Reading a minibinder interface, substitution by substitution

The binder covers a largely helical surface of exocyst complex component 3-like protein 2 from Haplochromis burtoni, where hydrophobic side chains lie among charged ones beside a short polar loop. The binder has 74 residues and meets this surface with two helices. Every structure and outcome here is a computer's prediction, not a laboratory measurement.

Target sequence: MESHLFPENVRENCLRGLTEMKQSAHTYLLTPVHKILKPHYQKVGTSDWLKKNTFEKLLNSTEDELQELQGSTQSCHQELIGQLQQEMTVEYVRRLLKGEVKLRDKDRQLKAYETVQENAERLHKLFARMGSKQDWLKEILTKIAEVLKLQDIPAIQMQIVSLGSAYPDLSEEHVSALLKLKTNLSQADMNTITSTVLDTLKESYTGGETRRFFSNVVVMSPSFPTCITSCSG

Starting binder, the first running best: NEEEEEKIKELLELIDKVEKLMEKIEEVMERIKKLFERGDEDDEEEKELFEELEKQLPKIVEYRKLLEEFKEER

In silico complex, binder last:
């Protein structure tokens, strides 16, 4: 018996099409929200963010926007705000990895750890109050914060391996950007950490369905000039 | 403003309709799958299930059109 390939193909095509429509609608609803939040995102990963409590304004604006996204069912509402929570967490990490703030010593690295931990806790509590079930997003921020605090090279390696094992889309560029925040690391130490971590993660990759997070975190390459004259050639 | 709030409400309702349609299609497809796995030869039950599925398919086109209309507004 042909195992009913026709019905399964129909199911897959219909559900994929409907899933794409739902995703497109979520994006349409959330794009204006991110536009409103943009000035507050831009404070993350700055010296002011480290010294002052600028994160409170992001949380307040987020809560205001969430009130306008009430859905007709609890599950649909939960999915929409869960997507917002994930997108906000992606932007938070993107801002941090941009490297605007420099953590030149152990004291600044400890302060950054405390700041990220507090931000992660408050973001989690806001979204949990609003019905989101996205508990794993706090864990990502917590693991990143631990890398910022750790001073021992083998401990840093182990923490990054833990992060990359949980989220296999963590790339060399992400690891390098994270380590560059700790500006007191020597280039030799950064090379050793990066090489060891990447080799370990390649050997431990098991495949299968995994959550995508770091694929959405764009890490800026070193700037290169706009190539106006070569574009005309 | 009230116009933007009404658009948001309508789009949230469309999302609910899309989710309900997904649930219905899954339900019908699961029943079809069980019918084939049991080797039932009741052609009338099979025909009824496929007719029910065909009833749902125009809704996919309708909901996609509504979504595209929302995205085209300035």
């Amino acid at each position: 018996m042909e195992s009913h390939l026709f019905p399964e193909n129909v199911r897959e095509n219909c559900l994929r099409g409907l899933t794409e429509m739902k995703q497109s609608a979520h994006t349409y609803l959330l794009t204006p929200v991110h536009k409103i939040l943009k000035p507050h995102y831009q404070k993350v990963g700055t010296s002011d963010w480290l010294k002052k409590n600028t994160f409170e304004k992001l949380l307040n604006s987020t809560e205001d926007e969430l009130q306008e996204l009430q859905g007709s069912t609890q599950s649909c509402h939960q999915e929409l705000i869960g997507q917002l929570q994930q997108e906000m967490t992606v932007e938070y990490v993107r801002r941090l990895l941009k490297g605007e703030v420099k953590l030149r010593d152990k004291d600044r690295q400890l302060k950054a750890y405390e700041t990220v931990q507090e931000n992660a806790e408050r973001l989690h509590k806001l979204f949990a109050r609003m019905g989101s079930k996205q508990d794993w997003l706090k864990e990502i921020l917590t693991k990143i914060a631990e890398v910022l605090k750790l001073q021992d090279i083998p401990a840093i390696q182990m923490q990054i391996v833990s992060l990359g094992s949980a989220y296999p889309d963590l790339s060399e560029e992400h690891v390098s950007a994270l380590l560059k925040l700790k500006t007191n690391l020597s280039q030799a130490d950064m090379n050793t950490i990066t090489s060891t971590v990447l080799d370990t993660l390649k050997e431990s990759y098991t495949g299968g369905e995994t959550r995508r997070f770091f694929s959405n975190v764009v890490v800026m390459s070193p700037s290169f000039p706009t190539c106006i004259t070569s574009c005309s050639g | 403003n009230e116009e933007e709030e009404e658009k948001i409400k309508e789009l949230l309702e469309l999302i609910d309709k899309v989710e309900k349609l997904m649930e219905k299609i899954e339900e019908v497809m699961e029943r079809i799958k069980k019918l084939f796995e049991r080797g039932d030869e009741d052609d009338e039950e099979e025909k009824e299930l496929f007719e029910e599925l065909e009833k749902q398919l125009p809704k996919i086109v309708e909901y996609r059109k509504l979504l595209e209309e929302f995205k085209e507004e300035r």

Residues belong to the binder unless identified as the target's.

Do L11W, E37A and F70I push affinity up or down? L11 rests against target A25, Y28 and L29, E37 has no steady partner, and F70 hydrogen-bonds to target Y28 through a backbone contact. Sharply down, in the prediction. W11 keeps the same neighbours, but I70 loses contact, as do D16 with target S72 and K71 with target S24. Tryptophan may be too bulky here, though the substitutions cannot be separated.

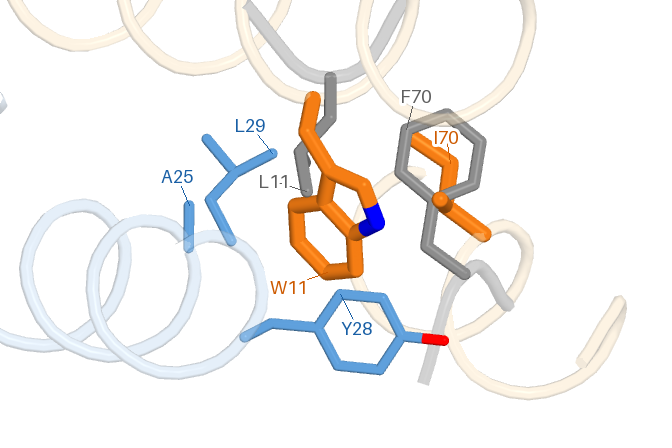
L11W and F70I beside target A25, Y28 and L29, with old side chains gray, new ones orange and target residues blue. Here and below, any dashes link polar atoms that lie close in one sampled model; the description keeps to bonds found in a majority of the models.

Would V18I and E19Q be expected to raise or lower binding? V18 touches target L18, while E19 forms a salt bridge with target K22 and lies against target C76, close to the like-charged target E79. Raise it, most likely, and this design becomes the running best. I18 also reaches target M21, and Q19 hydrogen-bonds to target K22. The neutral amide plausibly keeps a polar partner while removing the repulsion.

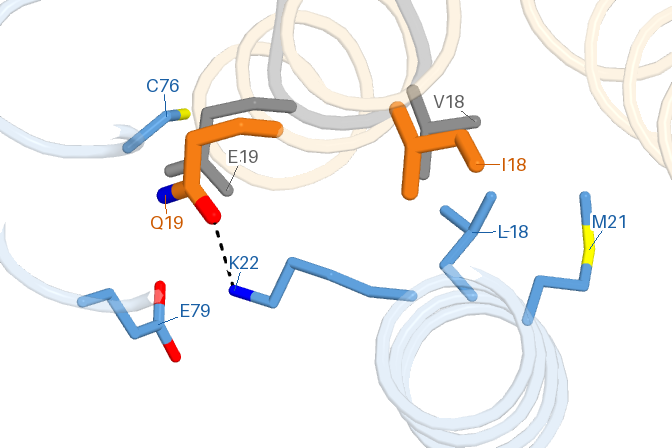
E19Q and V18I with target L18, M21, K22, C76 and E79.

Does a design with I8M, E26Q and E46D bind more tightly than the running best? I8 sits on target L29, E26 pairs with target R11 and touches target L15, and E46 grazes target S3. No, predicted binding is weaker. M8 moves to target L69, while Q26 and D46 have no steady partners. Leaving target L29 may be part of the cost.

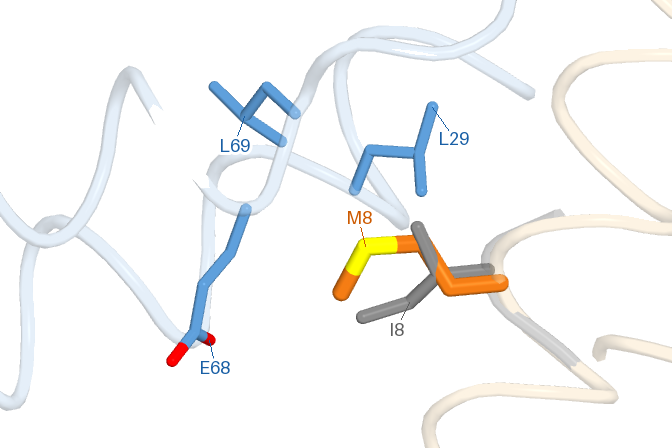
I8M with target L29, E68 and L69.

Is there reason to worry about I8L, I25M and I32N? In the running best, I8 touches target L29, I25 touches target L15, and I32 has no steady contact. Yes, binding is predicted to worsen greatly. The binder shifts, and none of the new side chains holds a contact. Leucine and methionine are hydrophobic but lack isoleucine's branch next to the backbone, so shape may matter, as may the polar N32.

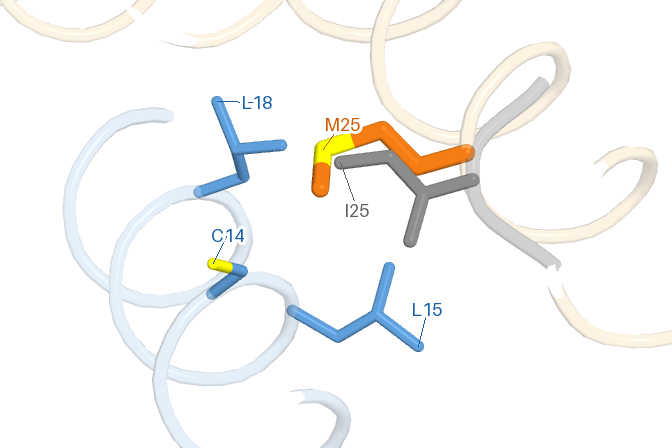
I25M with target C14, L15 and L18.

Any binding penalty from Y63W and K71H? Y63 only brushes target M21, and K71 brushes target S24 and Y28. None is predicted, and no bonus either, so the running best stands. W63 settles on target M21, and H71 hydrogen-bonds to target S24 and lies against target Y28. Losses elsewhere, including L11 against target A25, may offset these gains.

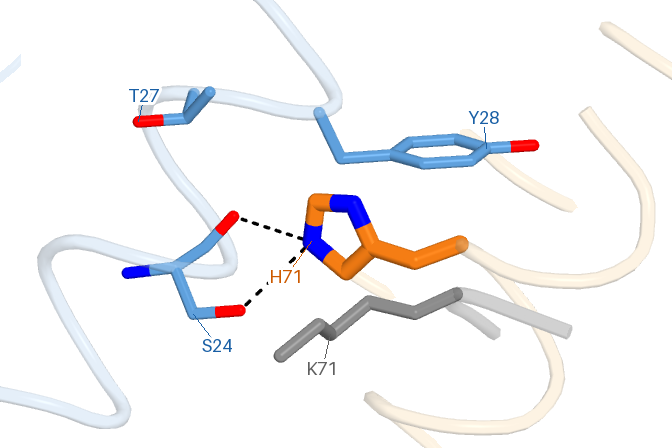
K71H with target S24, T27 and Y28.

Which way do I8V and I18V move affinity? I8 touches target L29, and I18 touches target L18 and M21. Neither direction, the prediction suggests. V8 stays on target L29, while V18 gives up target M21. Since position 18 reverts without evident cost, E19Q probably supplied most of the earlier gain. The running best keeps both isoleucines.

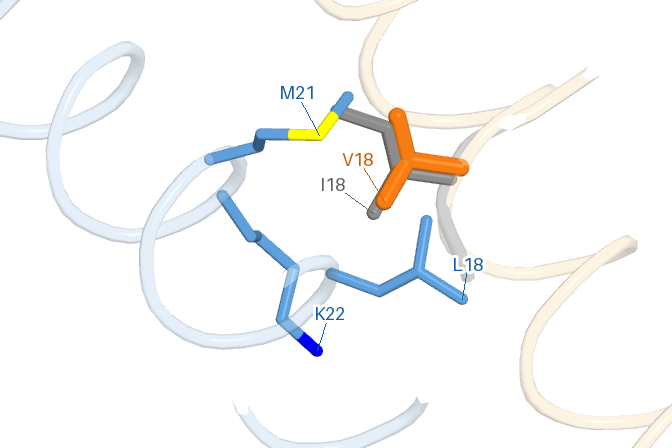
I18V with target L18, M21 and K22.

Relative to the running best, should I15V, E46D and L67Y raise or lower binding? I15 nestles among target K22, A25 and C76, E46 grazes target S3, and L67 covers target M21 and A25. Lower it, according to the model. Y67 adds a hydrogen bond to target S24 and D46 has no partner, while V15 scarcely reaches its neighbours. The shorter side chain probably leaves a central space underfilled.

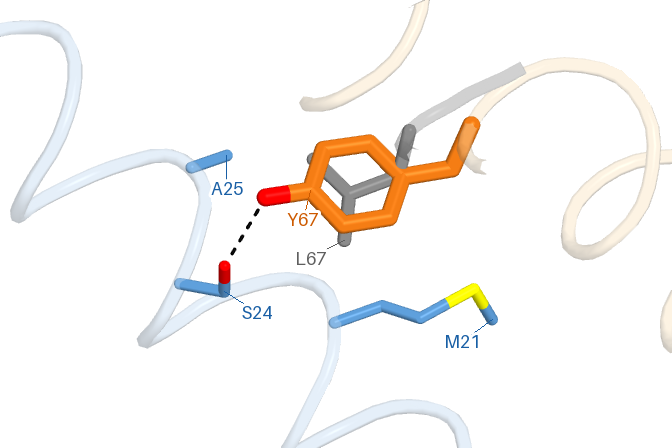
L67Y with target M21, S24 and A25.

Does the L12Y and D16R design hold the target more tightly? L12 lies against target L69, G71 and S72, and D16 touches target S72 and hydrogen-bonds to the side chain and backbone of target T73. No, the computed binding is weaker. Y12 touches target L29, S72 and L80, but R16 finds no steady partner. A short carboxylate can accept hydrogen bonds from this loop as arginine cannot, a likely source of the loss.

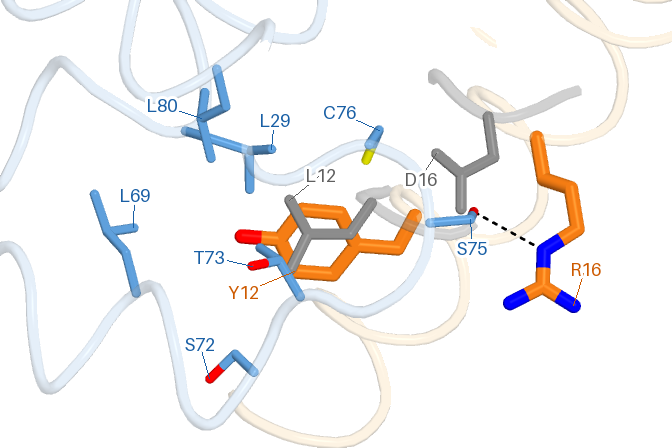
L12Y and D16R with target L29, L69, S72, T73 and L80.

Might E5K, E26N and F36R wreck binding? E5 sits near the like-charged target E68, E26 pairs with target R11 and touches target L15, and F36 skims target M1 and S3. No, they seem to leave predicted binding alone and are not carried forward. K5 and R36 make only glancing contacts, while N26 hydrogen-bonds to target R11 and keeps target L15. The salt bridge at position 26 appears dispensable.

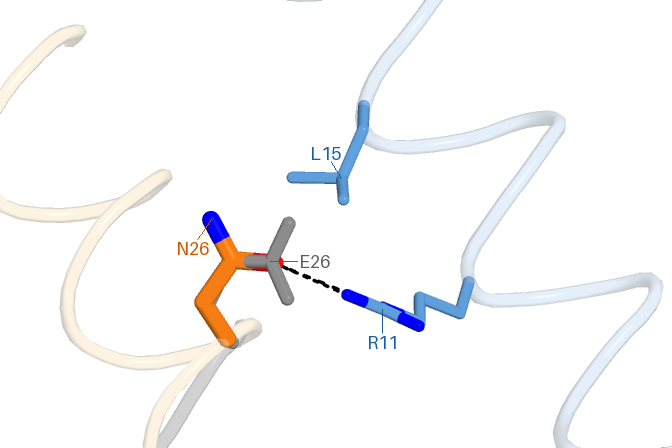
E26N with target R11 and L15.

Is there a penalty for D43E and F50L? D43 has no steady partner, and F50 rests on target P7. The model shows neither penalty nor bonus, leaving the running best unchanged. Neither new residue holds a contact, though L53 now meets target V10. The ring at position 50 probably contributes little that cannot be replaced.

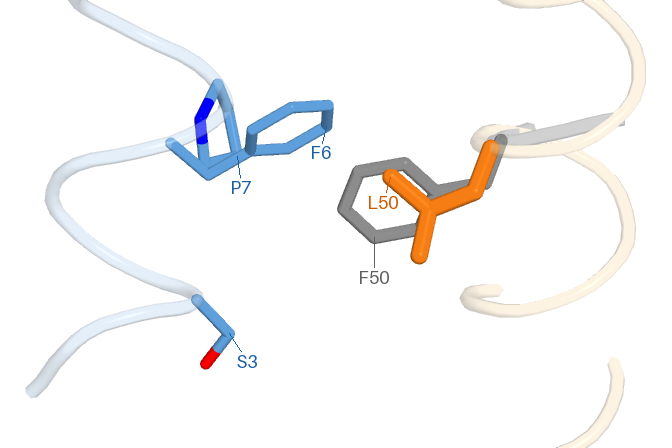
F50L with target S3, F6 and P7.

Do K9N, F50W and F70L send affinity up or down? K9 has no steady contact, F50 touches target P7, and F70 grazes target Y28. Neither, as modelled, so they are set aside. N9 brushes target Q70, W50 moves to target V10, and L70 still grazes target Y28. These outlying positions seem to accept different side chain sizes.

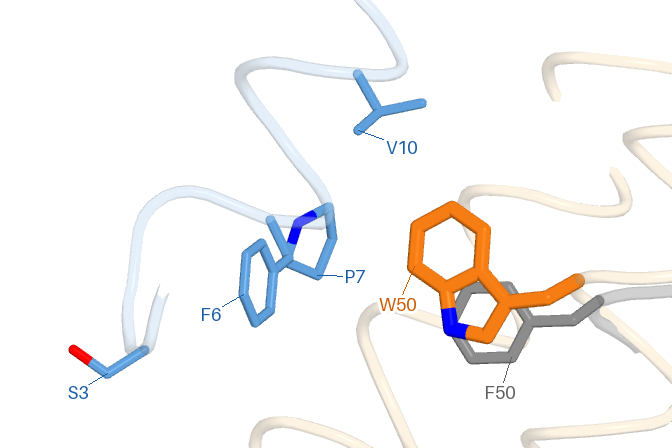
F50W with target S3, F6, P7 and V10.

Would L11M, E26N and M29V be expected to strengthen or weaken binding? L11 touches target A25, Y28 and L29, E26 meets target R11 and L15, and M29 lies on target P7 and R11. Strengthen it, most likely, making this the new running best. M11 and V29 keep their neighbours, N26 makes only light contact, and E30 takes up a salt bridge with target R11. L12 also gains target L29, and I25 gains target C14. Flexible methionine and compact valine may let the helix seat better, but neither is tested alone.

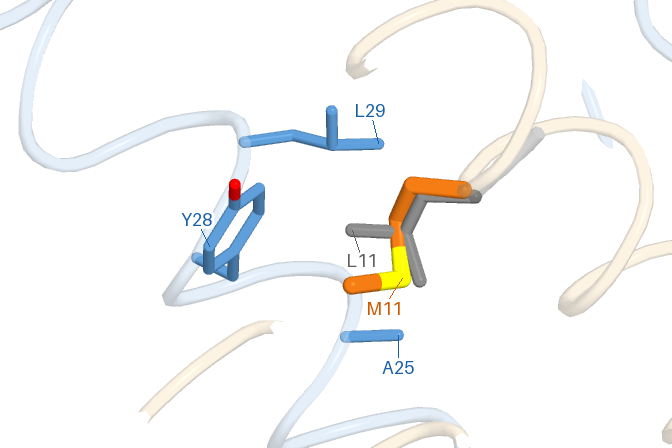
L11M with target A25, Y28 and L29.

Does adding D16Q, Q19Y and M22V give tighter binding? D16 hydrogen-bonds to target T73, Q19 hydrogen-bonds to target K22 and touches target C76, and M22 covers target L15 and L18. No, predicted binding is far weaker. Y19 gains a hydrogen bond to target E79 and V22 keeps its neighbours, but Q16 merely touches target T73, and E30 loses its salt bridge. Both replacements of D16 forfeit the loop hydrogen bonds, which suggests that they matter.

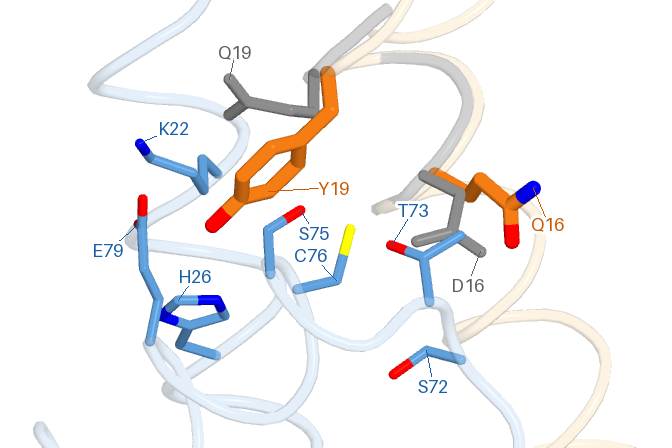
Q19Y and D16Q with target K22, S72, T73, C76 and E79.

Should I8F and K33Y cause concern? I8 touches target L29, and K33 pairs with target E8 while lying near the like-charged target R11. Yes, binding is predicted to fall steeply. F8 touches target L29 and L69, and Y33 hydrogen-bonds to target H4 and E8. These contacts do not readily explain the fall; an ill-fitting ring at position 8 and the lost salt bridge are both candidates.

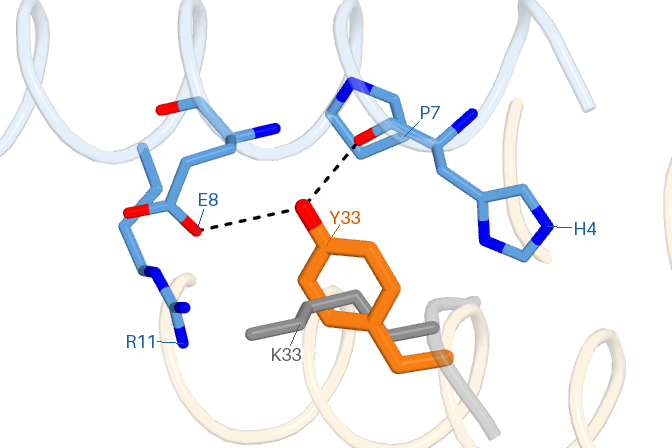
K33Y with target H4, P7, E8 and R11.

Any cost from E10A, F36I and F70I? E10 has no steady partner, F36 touches target H4, and F70 touches target Y28. None in the prediction, and no gain, so the running best stays. A10 makes no contact, and both isoleucines keep the rings' partners. That F70I is tolerated here points to L11W as the likelier cause of the first design's decline.

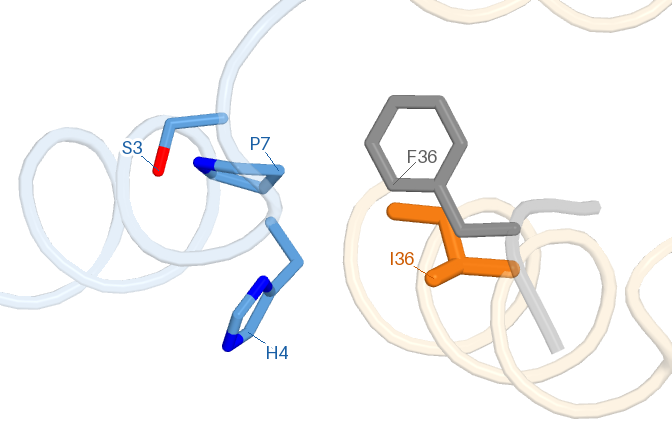
F36I with target S3, H4 and P7.

Do I15A, L67F and K71L drive affinity up or down? I15 meets target K22, A25 and C76, L67 meets target M21, S24 and A25, and K71 hydrogen-bonds to target S24. Far down, by prediction. A15 hardly reaches the target, F67 loses target M21, and L71 trades the hydrogen bond for contact with target Y28. Shrinking position 15 again looks costly, although both such designs also put a ring at position 67.

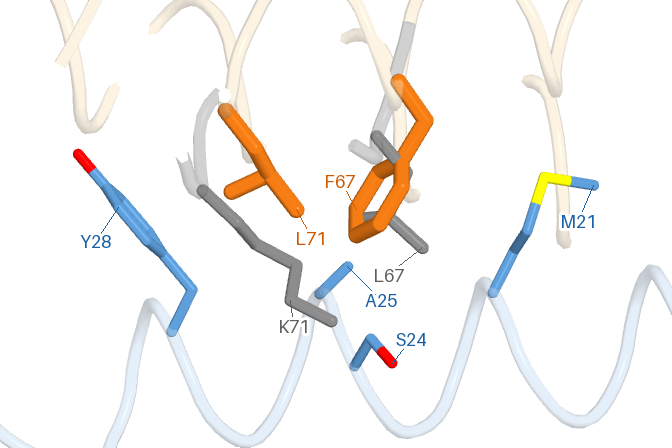
L67F and K71L with target M21, S24, A25 and Y28.

Would R64V and F70M raise or lower binding? R64 lies against target M21, and F70 against target Y28. Neither; predicted binding is essentially unchanged, and they are not kept. V64 still touches target M21, while M70 only skims target Y28. The arginine probably contributes through its carbon chain more than its charge.

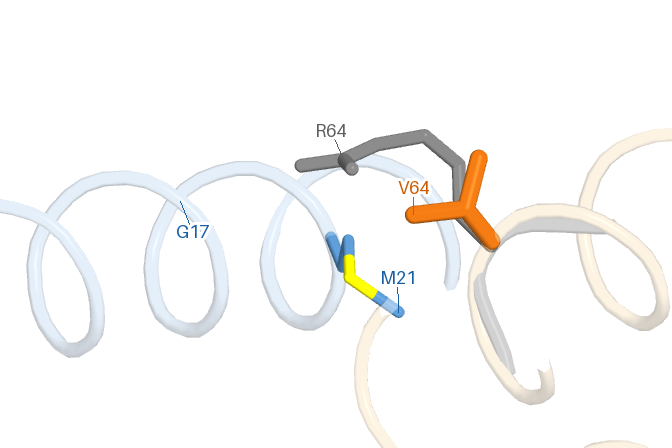
R64V with target G17 and M21.

The best design overall carries L11M, V18I, E19Q, E26N and M29V. It is predicted to bind better than the starting design, with a confidently modelled interface.

Final binder: NEEEEEKIKEMLELIDKIQKLMEKINEVVERIKKLFERGDEDDEEEKELFEELEKQLPKIVEYRKLLEEFKEER

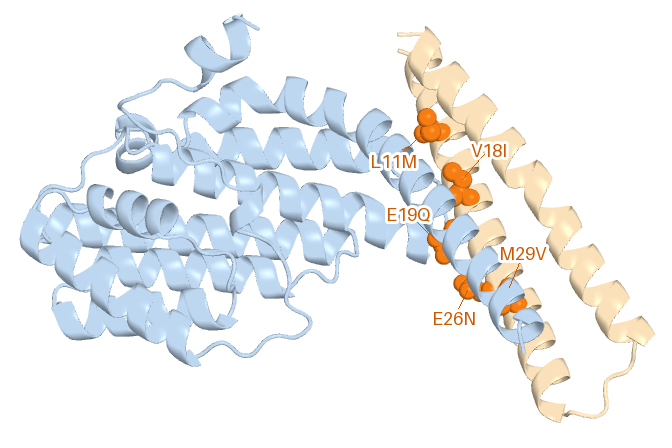
The final complex, with the target pale blue, the binder pale orange and side chains that differ from the start as orange spheres.

The predictions favor a closely fitted hydrophobic stripe along the binder's first helix: isoleucine or valine at 8 against target L29, methionine or leucine at 11 against target A25, Y28 and L29, and isoleucine at 15 among target K22, A25 and C76. Aliphatic residues at 12, 18, 22, 25 and 29 extend it, and L67 supports it from the second helix. The favored polar partners are aspartate at 16 for target T73, neutral glutamine at 19 between target K22 and E79, and an acid at 30 for target R11. Positions 36, 50, 64 and 70 appear tolerant.

The predictions argue against methionine, leucine or phenylalanine at 8, tryptophan at 11, smaller residues at 15, replacing D16, and perhaps rings at 67. Each was tried alongside other substitutions, so these cautions remain inferences.